Designing a minibinder against a Gemmatimonadota ubiquitin-like domain

The site on this ubiquitin-like domain-containing protein from Gemmatimonadota poses a problem of mixed chemistry. Aromatic and aliphatic side chains lie among acidic and basic ones, so a binder has to cover greasy surface while finding partners for nearby charges. Every structure and binding effect here is a computed estimate that still needs testing by experiment.

Target sequence: MSAPFTTQLRARRDTIRLGMHDEPTITIRVEMPAVWDVVRLEAPPADTVETVKTRALEALYPQARYHEDFVMKLAGWEILNEHESLAAAGVKDGAILLLMHRRRRPLR

Starting binder, a 68-residue helical minibinder: SSLEELMIKLRELVEQLEDIDSEEADNMIEVVFEKIHELRDMSDKEAAKALKKIIKEVEKFLKKVLGQ

Predicted starting complex, target first:
């Protein structure tokens, strides 16, 4: 059951911390327009985009049944290889990632 | 014009931005979210006023991009 938008507007979320205790991290924000919400993560640069996507979906849209229905974008461009590390994808400290539904494509 | 109605309107506009799927539209979405983050600590009255401004900015952007 989803909360009204005004309740979501006022919600505060703890930062999601990834990696081992004391492992160096970058801080990123994952914004999900469809649910009008955002989560901040502290993640090692070696963690994968897929890991970040999974943890963000768990926090922002736990109803998601198939994570492959969602894409992560950096600076207007979809990150196509979600198995690559944040570092390899060019995700730097302070980056903002958009978490969006995959756009519909004509059947082939 | 309740705060909820303004949020619904803005969400509809953001859906239009998502459908454009361009660097410029995604940058606008990021700007909107930065401004929305600021609203979390405002009174409902202040938040509604700020939302109206954000809505106008997004509407102006959409008119520009969609061929006006």
């Amino acid at each position: 059951m989803s909360a009204p938008f005004t309740t979501q507007l006022r919600a505060r979320r703890d930062t999601i911390r990834l990696g081992m205790h004391d492992e160096p991290t970058i801080t990123i924000r994952v914004e999900m327009p469809a649910v009008w919400d955002v989560v901040r993560l502290e993640a090692p640069p070696a963690d994968t985009v897929e890991t970040v996507k999974t943890r963000a979906l768990e926090a922002l849209y736990p109803q998601a049944r198939y994570h492959e229905d969602f894409v992560m974008k950096l600076a207007g461009w979809e990150i196509l290889n979600e198995h690559e590390s944040l570092a390899a994808a060019g995700v730097k400290d302070g980056a903002i990632l958009l978490l969006m539904h995959r756009r519909r494509r004509p059947l082939r | 014009s309740s705060l909820e109605e303004l949020m619904i309107k803005l969400r509809e506009l953001v859906e239009q931005l998502e459908d454009i799927d361009s660097e410029e539209a995604d940058n606008m979405i990021e700007v909107v979210f930065e401004k929305i983050h600021e609203l979390r600590d405002m009174s409902d009255k202040e938040a509604a006023k700020a939302l109206k401004k954000i809505i106008k900015e997004v509407e102006k952007f959409l008119k520009k991009v969609l061929g006006q």

In the starting model, binder helix 1 runs past target F5 and W36, while helix 2 reaches from target K73 and L98 across W36 to L9. Each variant is made from, and compared with, the incumbent, meaning the leading design at that point. Residues belong to the binder unless marked as the target's.

1. Is D19H + D41I a gain-of-affinity pair? Result: No, predicted affinity is essentially unchanged, and the incumbent stays. D19 on helix 1 only grazes target R103, and D41 on helix 2 only grazes target R12. Neither replacement keeps a lasting contact. The aspartates seem too peripheral here for the loss of their charges to matter.

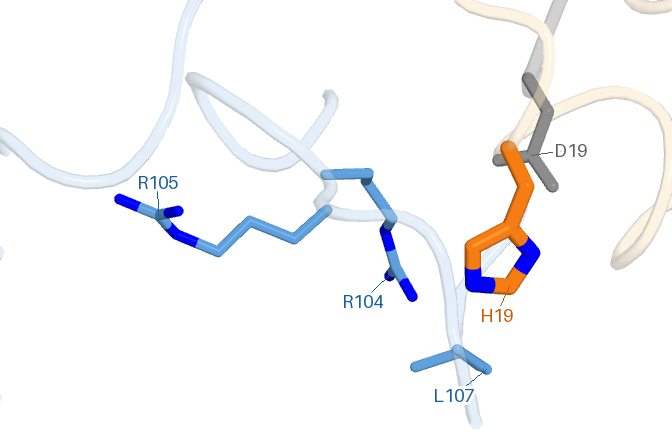
D19H near target R104, R105 and L107, with the old side chain gray, the new one orange and target residues blue, as in all the close-ups. Throughout, dashed lines are the polar contacts of just the one model drawn; some don't hold up in repeat predictions, and the text doesn't count them.

2. Is I8Q + N27F worth making? Result: Probably, yes. A gain in binding is predicted, and this variant becomes the incumbent. On helix 1, glutamine gives up the contact of I8 with target F5. On helix 2, phenylalanine reaches target A75, where asparagine had no regular partner. Added nonpolar contact is a plausible cause, though neither substitution is tried alone.

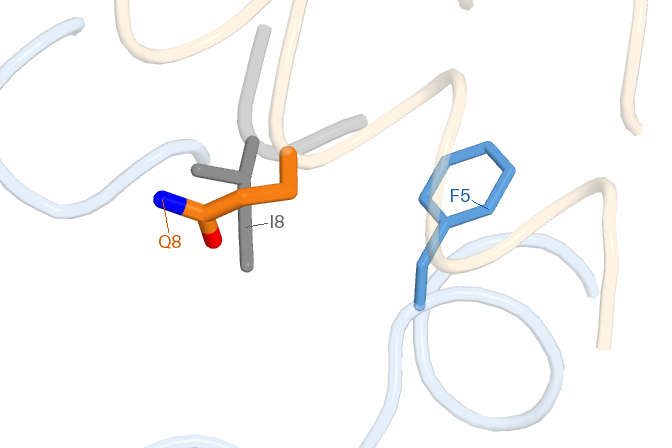
I8Q beside target F5.

3. How would you describe the impact of R11F + R40L on binding? Result: Negative, most likely, by prediction, so the pair is dropped. In the incumbent, R11 on helix 1 rests against target W36, while R40 on helix 2 touches target L9 and R12 and hydrogen-bonds to the backbone of target A11. Both replacements lack polar side-chain groups, but the variant cannot be placed reliably on the target, leaving the cause uncertain.

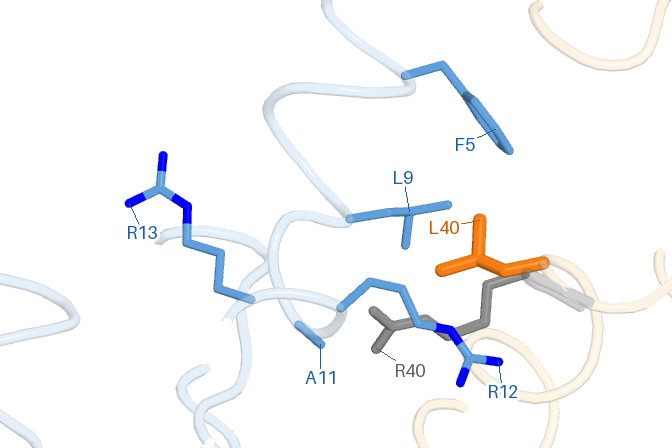
R40L with target F5, L9, A11, R12 and R13.

4. Does R11T + S22W + E23F + R40W gain affinity? Result: No, it reduces predicted affinity and is set aside. T11 trades the packing of arginine against target W36 for a hydrogen bond. W22 in the loop finds no partner, and F23 merely brushes target A75 and G76, whereas E23 lay against target G76 and W77. W40 meets target L9 and R10 but loses the bond to target A11. The added aromatic bulk appears to buy little, though blame cannot be divided among the substitutions.

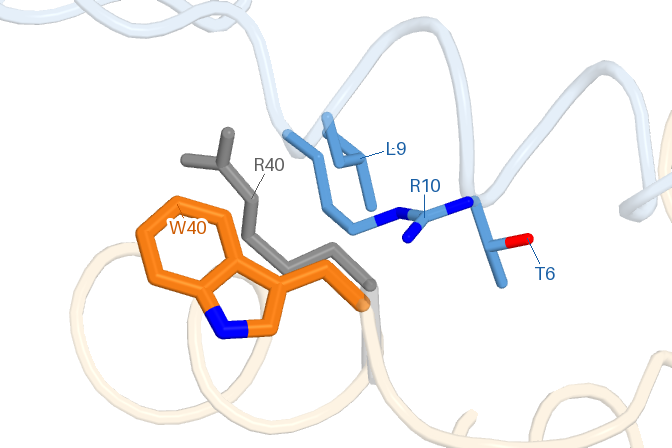
R40W near target T6, L9 and R10, with the old binder laid onto the new pose.

5. Would S22D + L39D be worthwhile? Result: Probably not; binding is predicted to fall, and the incumbent holds. Loop position 22 stays clear of the target with either residue. L39 on helix 2 leans on target L9, while aspartate only skims target R10, and neighbouring R40 loses its bond to the target A11 backbone. A short, charged side chain is probably a poor substitute for leucine here.

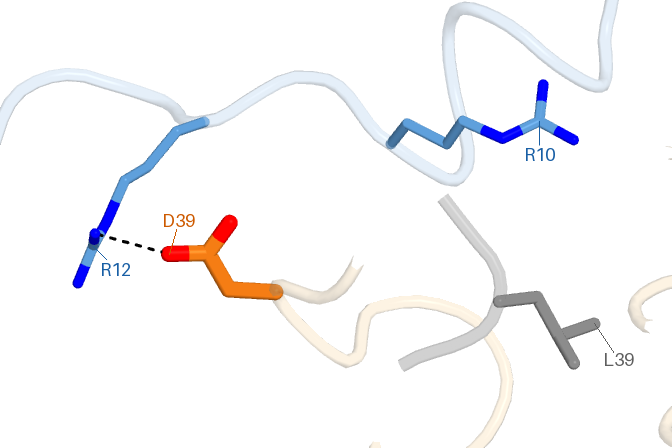
L39D near target R10 and R12, with the old binder laid onto the new pose.

6. What is the impact of V14I + D21E + F33Y + L39A? Result: Strongly negative for predicted binding, so nothing is kept. All four original residues engage the target: V14 meets target W36, D21 forms a salt bridge with target R103, F33 covers target E31, P33 and W36, and L39 meets target L9. No dependable complex emerges for the variant. Extra bulk at 14, 21 or 33, or a cavity at 39, could each disturb a close fit.

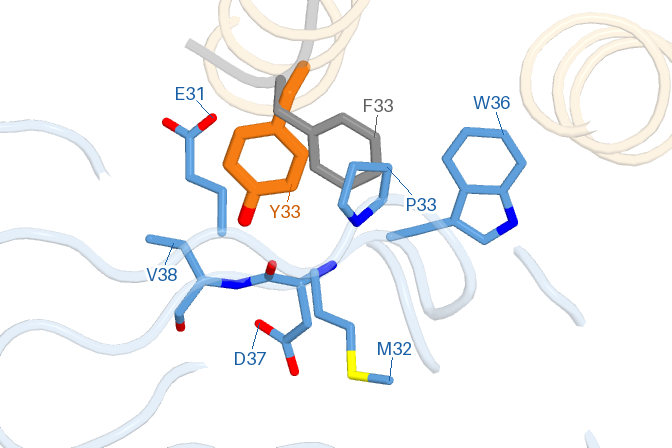
F33Y among target E31, M32, P33, W36, D37 and V38.

7. Is L3F + D26E a gain-of-affinity pair? Result: No, predicted affinity drops sharply, and the pair is rejected. L3 on helix 1 touches target T6. D26 on helix 2 forms a salt bridge with target K73 and lies against target L98. Glutamate keeps the charge but extends it farther, and phenylalanine is bulkier than leucine. Either might misfit; without a trustworthy bound model, the contacts cannot say which.

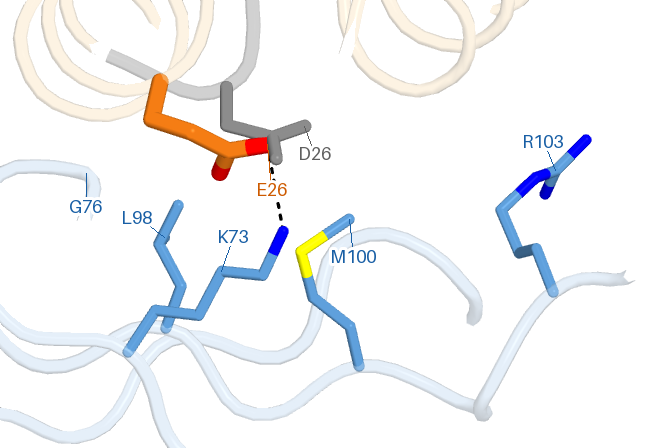
D26E with target K73, G76, L98, M100 and R103.

8. Is there a case for L10Y + E34D? Result: Probably not; binding is predicted to fall steeply, and the incumbent remains. L10 on helix 1 sits against target W36, and E34 on helix 2 against target I96. Tyrosine may crowd the tryptophan, while aspartate has less reach and is less comfortable in a helix. Both ideas are tentative, because this variant's position on the target is unresolved.

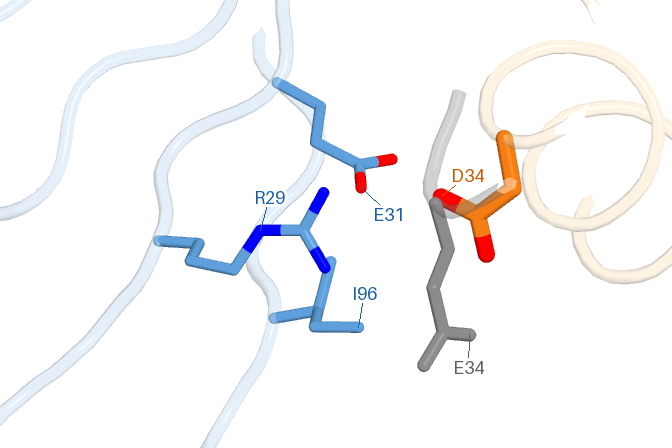
E34D near target R29, E31 and I96.

9. How would you describe the effect of R11K + I36P? Result: Most likely negative, the prediction suggests, and it is discarded. Lysine preserves the contact that R11 makes with target W36. Proline gives up the contact of I36 with that same ring and only grazes target V38. It also lacks the backbone NH needed within helix 2, making it the likelier culprit, although lysine is not cleared.

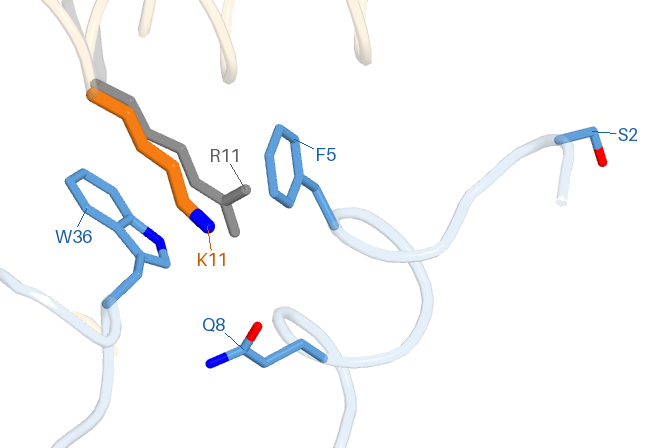
R11K with target S2, F5, Q8 and W36.

10. Does E23R + D41E raise affinity? Result: No, predicted affinity stays about level, so the incumbent is retained. At the start of helix 2, arginine lies against target G76 and W77 just as glutamate does. E41 preserves the salt bridge that D41 makes with target R12 in the incumbent. The tolerated charge reversal suggests that position 23 makes its contact without needing a particular charge.

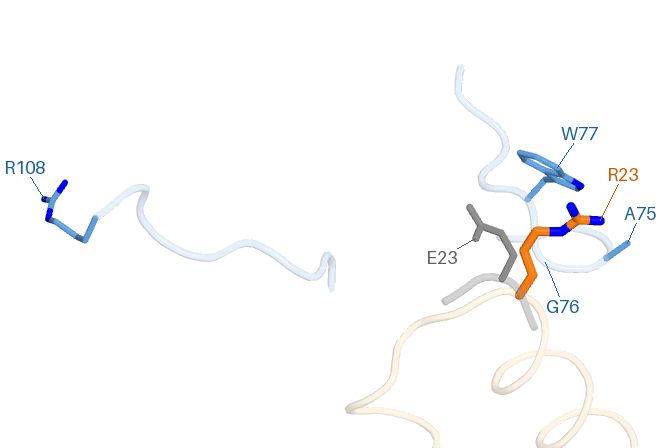
E23R near target A75, G76, W77 and R108.

11. Is E4R + F27H worth trying? Result: Probably not; weaker binding is expected, and neither is adopted. E4 on helix 1 touches target F5 and hydrogen-bonds to target T6 and the backbone of both residues, whereas arginine hardly reaches target P4. Histidine, smaller and more polar than F27, loses the contact with target A75. Either loss could account for the decline.

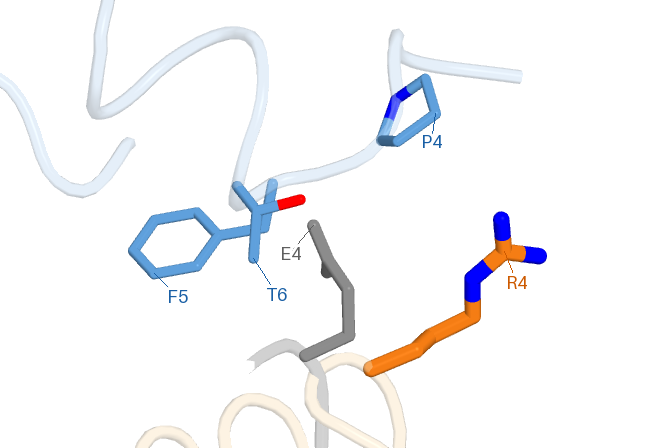
E4R beside target P4, F5 and T6.

12. What impact does M7L + R40Q have? Result: Negligible, most likely, in predicted binding, and the incumbent stands. L7 on helix 1 still meets target F5 but exchanges target W36 for target T6. Q40 stays against target L9, giving up the backbone bond to target A11 while removing a positive charge from beside target R12. Losses and relief from repulsion may roughly cancel.

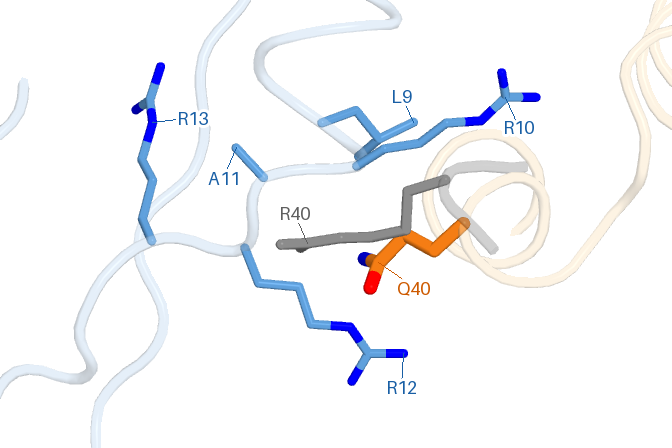
R40Q with target L9, R10, A11, R12 and R13.

13. Is R11Y + R40H a gain-of-affinity pair? Result: No, modelled affinity falls, and the pair is left behind. Y11 keeps target W36 and adds contact with target A34, including a hydrogen bond to its backbone. H40 leaves target L9 and moves the backbone bond from target A11 to target R10. These reasonable-looking contacts do not readily explain the loss.

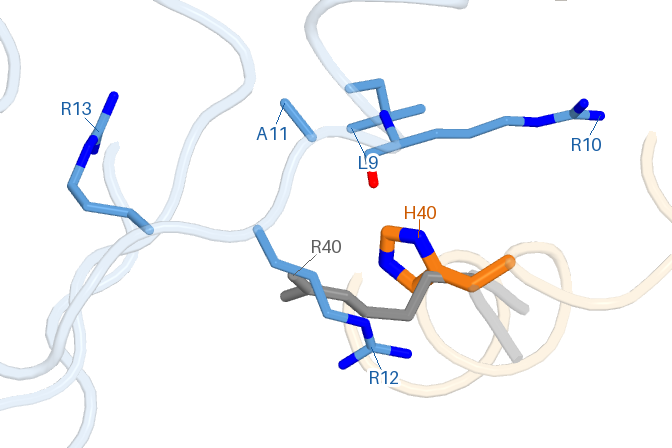
R40H with target L9, R10, A11, R12 and R13.

14. Would M7Y + R11Y pay off? Result: Probably not; binding is predicted to weaken, so the incumbent continues. Y7 touches target F5, T6 and L9 but loses the contact of methionine with target W36. Y11 meets target F5 and W36 and again bonds to the target A34 backbone. Elsewhere, E34 and L39 lose their partners, so the larger rings on helix 1 may unsettle helix 2. Every variant replacing R11 fares worse, though each carries other substitutions too.

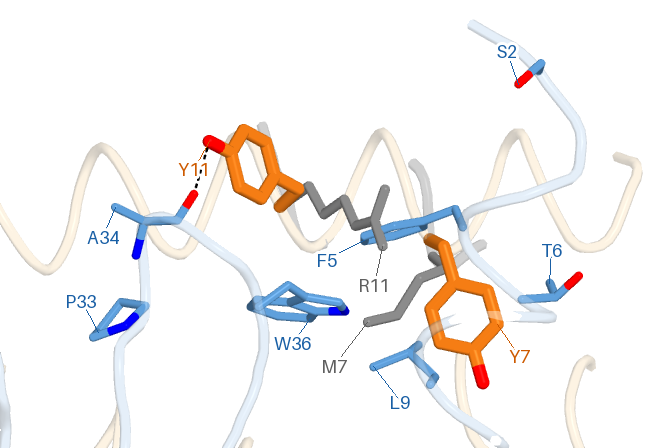
R11Y and M7Y with target S2, F5, T6, L9, P33, A34 and W36.

15. How would you describe the impact of E18I + E23R? Result: Positive, most likely. Predicted binding improves, giving a new incumbent. E18 on helix 1 touches target M100 and bonds through its backbone to target R103. Isoleucine lacks that bond in this model but spans target P33 and M100, nonpolar surface that should suit it better than a carboxylate. R23 keeps target G76 and W77. Since E23R made little difference alongside D41E in variant 10, E18I is the likelier source of the gain.

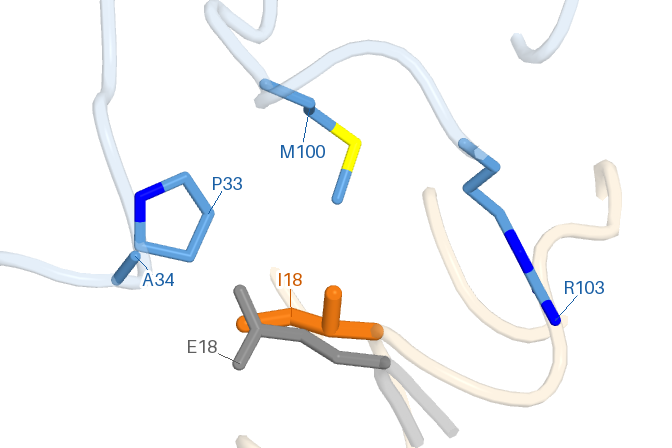
E18I with target P33, A34, M100 and R103.

16. Does R23P + R40Q gain affinity? Result: Yes, predicted affinity improves, and both substitutions enter the incumbent. P23 keeps target W77 but not target G76; unlike position 36, it sits at the start of a helix, where proline is often tolerated. Q40 only skims target L9 and R10, where arginine made firmer contact, but it removes a like charge near target R12. That relief may help, yet R40Q with M7L was neutral in variant 12, so the credit remains uncertain.

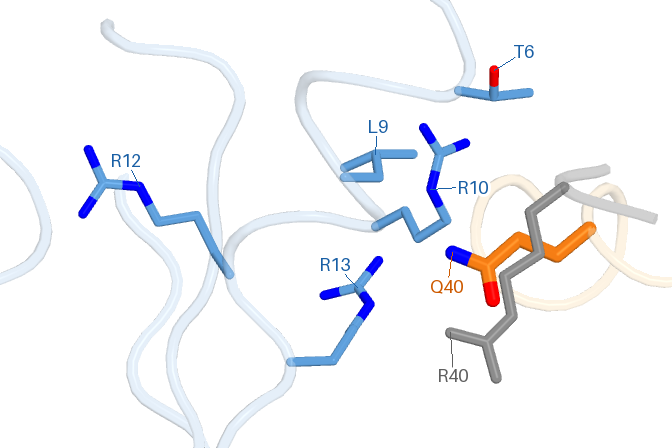
R40Q near target T6, L9, R10, R12 and R13.

17. Is E4P + P23R + H37E + L39I worth making? Result: Probably, yes. Stronger binding is predicted, and this becomes the incumbent. E37 on helix 2 forms a salt bridge with target R29 and touches target A11, where histidine had no consistent partner. R23 regains target G76 alongside target W77. E4 by now only grazes the target, so proline there sacrifices little, and position 39 is out of contact before and after. The new charge pair is an attractive explanation, but no variant isolates it.

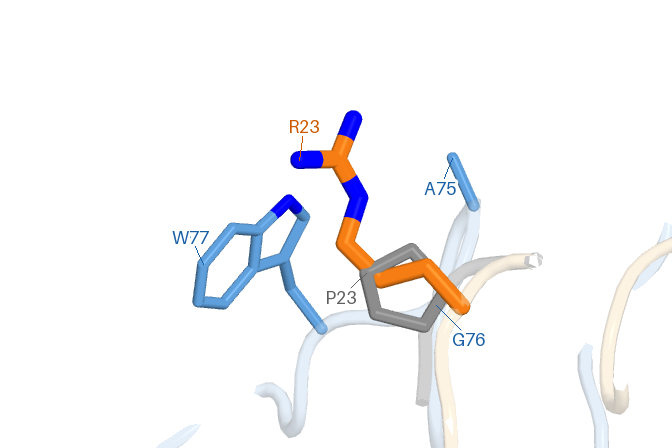
P23R beside target A75, G76 and W77.

18. What is the effect of Q8S + V14P? Result: Strongly negative, according to the prediction, and the incumbent is kept. S8 loses only a glancing contact with target M1. P14 still meets target W36, as valine does, and adds target P33, but R11 loses target W36 and E37 loses target A11. Proline within helix 1 probably distorts the backbone that positions the other side chains.

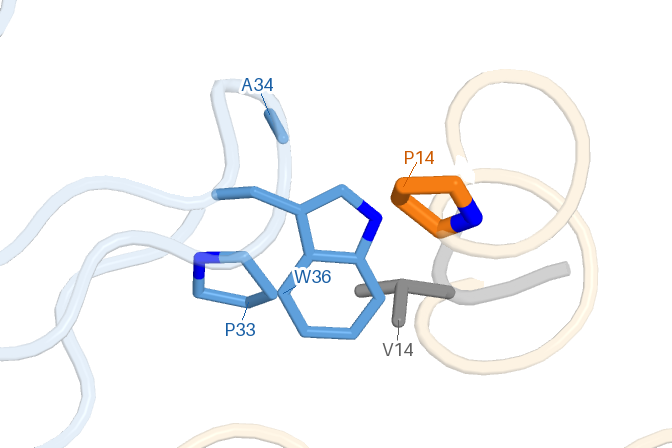
V14P near target P33, A34 and W36, with the old binder laid onto the new pose.

19. Is I29L + F33I + E34K + E37M a gain-of-affinity set? Result: No, it greatly reduces predicted affinity and is not carried forward. All four lie on helix 2. L29 keeps target P33, and position 34 makes only faint contact with either charge. I33 retains target E31, P33 and W36 but loses the reach of phenylalanine to target L9, D37 and V38. M37 touches target L9 and V38 but forfeits the salt bridge to target R29, and D21 loses its bridge to target K73. Less central coverage and lost charge pairs probably act together.

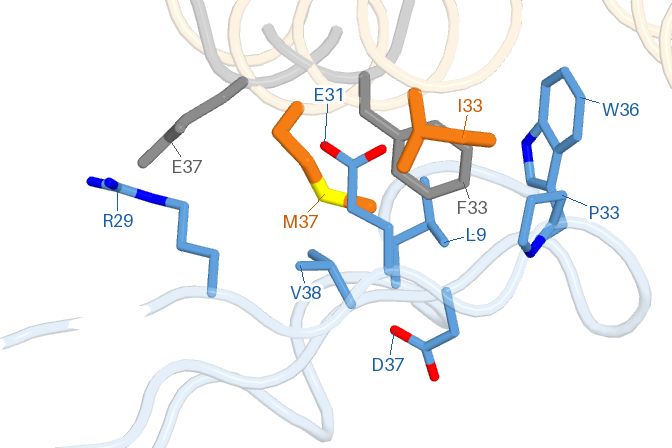
F33I and E37M with target L9, R29, E31, P33, W36, D37 and V38.

The best design overall is variant 17, which differs from the start by E4P + I8Q + E18I + E23R + N27F + H37E + L39I + R40Q. It is predicted to bind far better than the starting binder, with a confidently modelled interface.

Final binder: SSLPELMQKLRELVEQLIDIDSREADFMIEVVFEKIEEIQDMSDKEAAKALKKIIKEVEKFLKKVLGQ

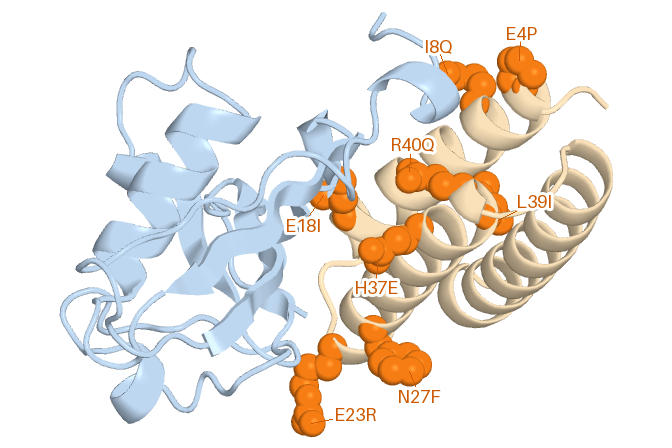
The whole final complex, with the target pale blue, the binder pale orange and the side chains that differ from the start as orange spheres.

The predictions favor a binder that surrounds target W36 with aliphatic side chains at L10, V14, V32 and I36, together with the long chain of R11 and the broad ring of F33. Nonpolar residues extend this patch: M7 against target F5, I29 against target P33, and I18 against target P33, A34 and M100.

Around it, they favor acids facing the target's bases: D21 with target K73 and R103, D26 with target K73, and E37 with target R29. E30 lies along target I96 and L98. Position 23, beside target W77, accepts varied side chains, and neutral Q40 bonds to the target L9 backbone without putting a positive charge near target R12. F27 arrives with a predicted gain, although its contact with target A75 does not persist in the final model.

The predictions argue against proline within a helix, aspartate at 39, replacing R11, and resizing L10, V14, D26 or F33, even conservatively. Because substitutions always come in groups, these cautions are inferences from the combinations tried.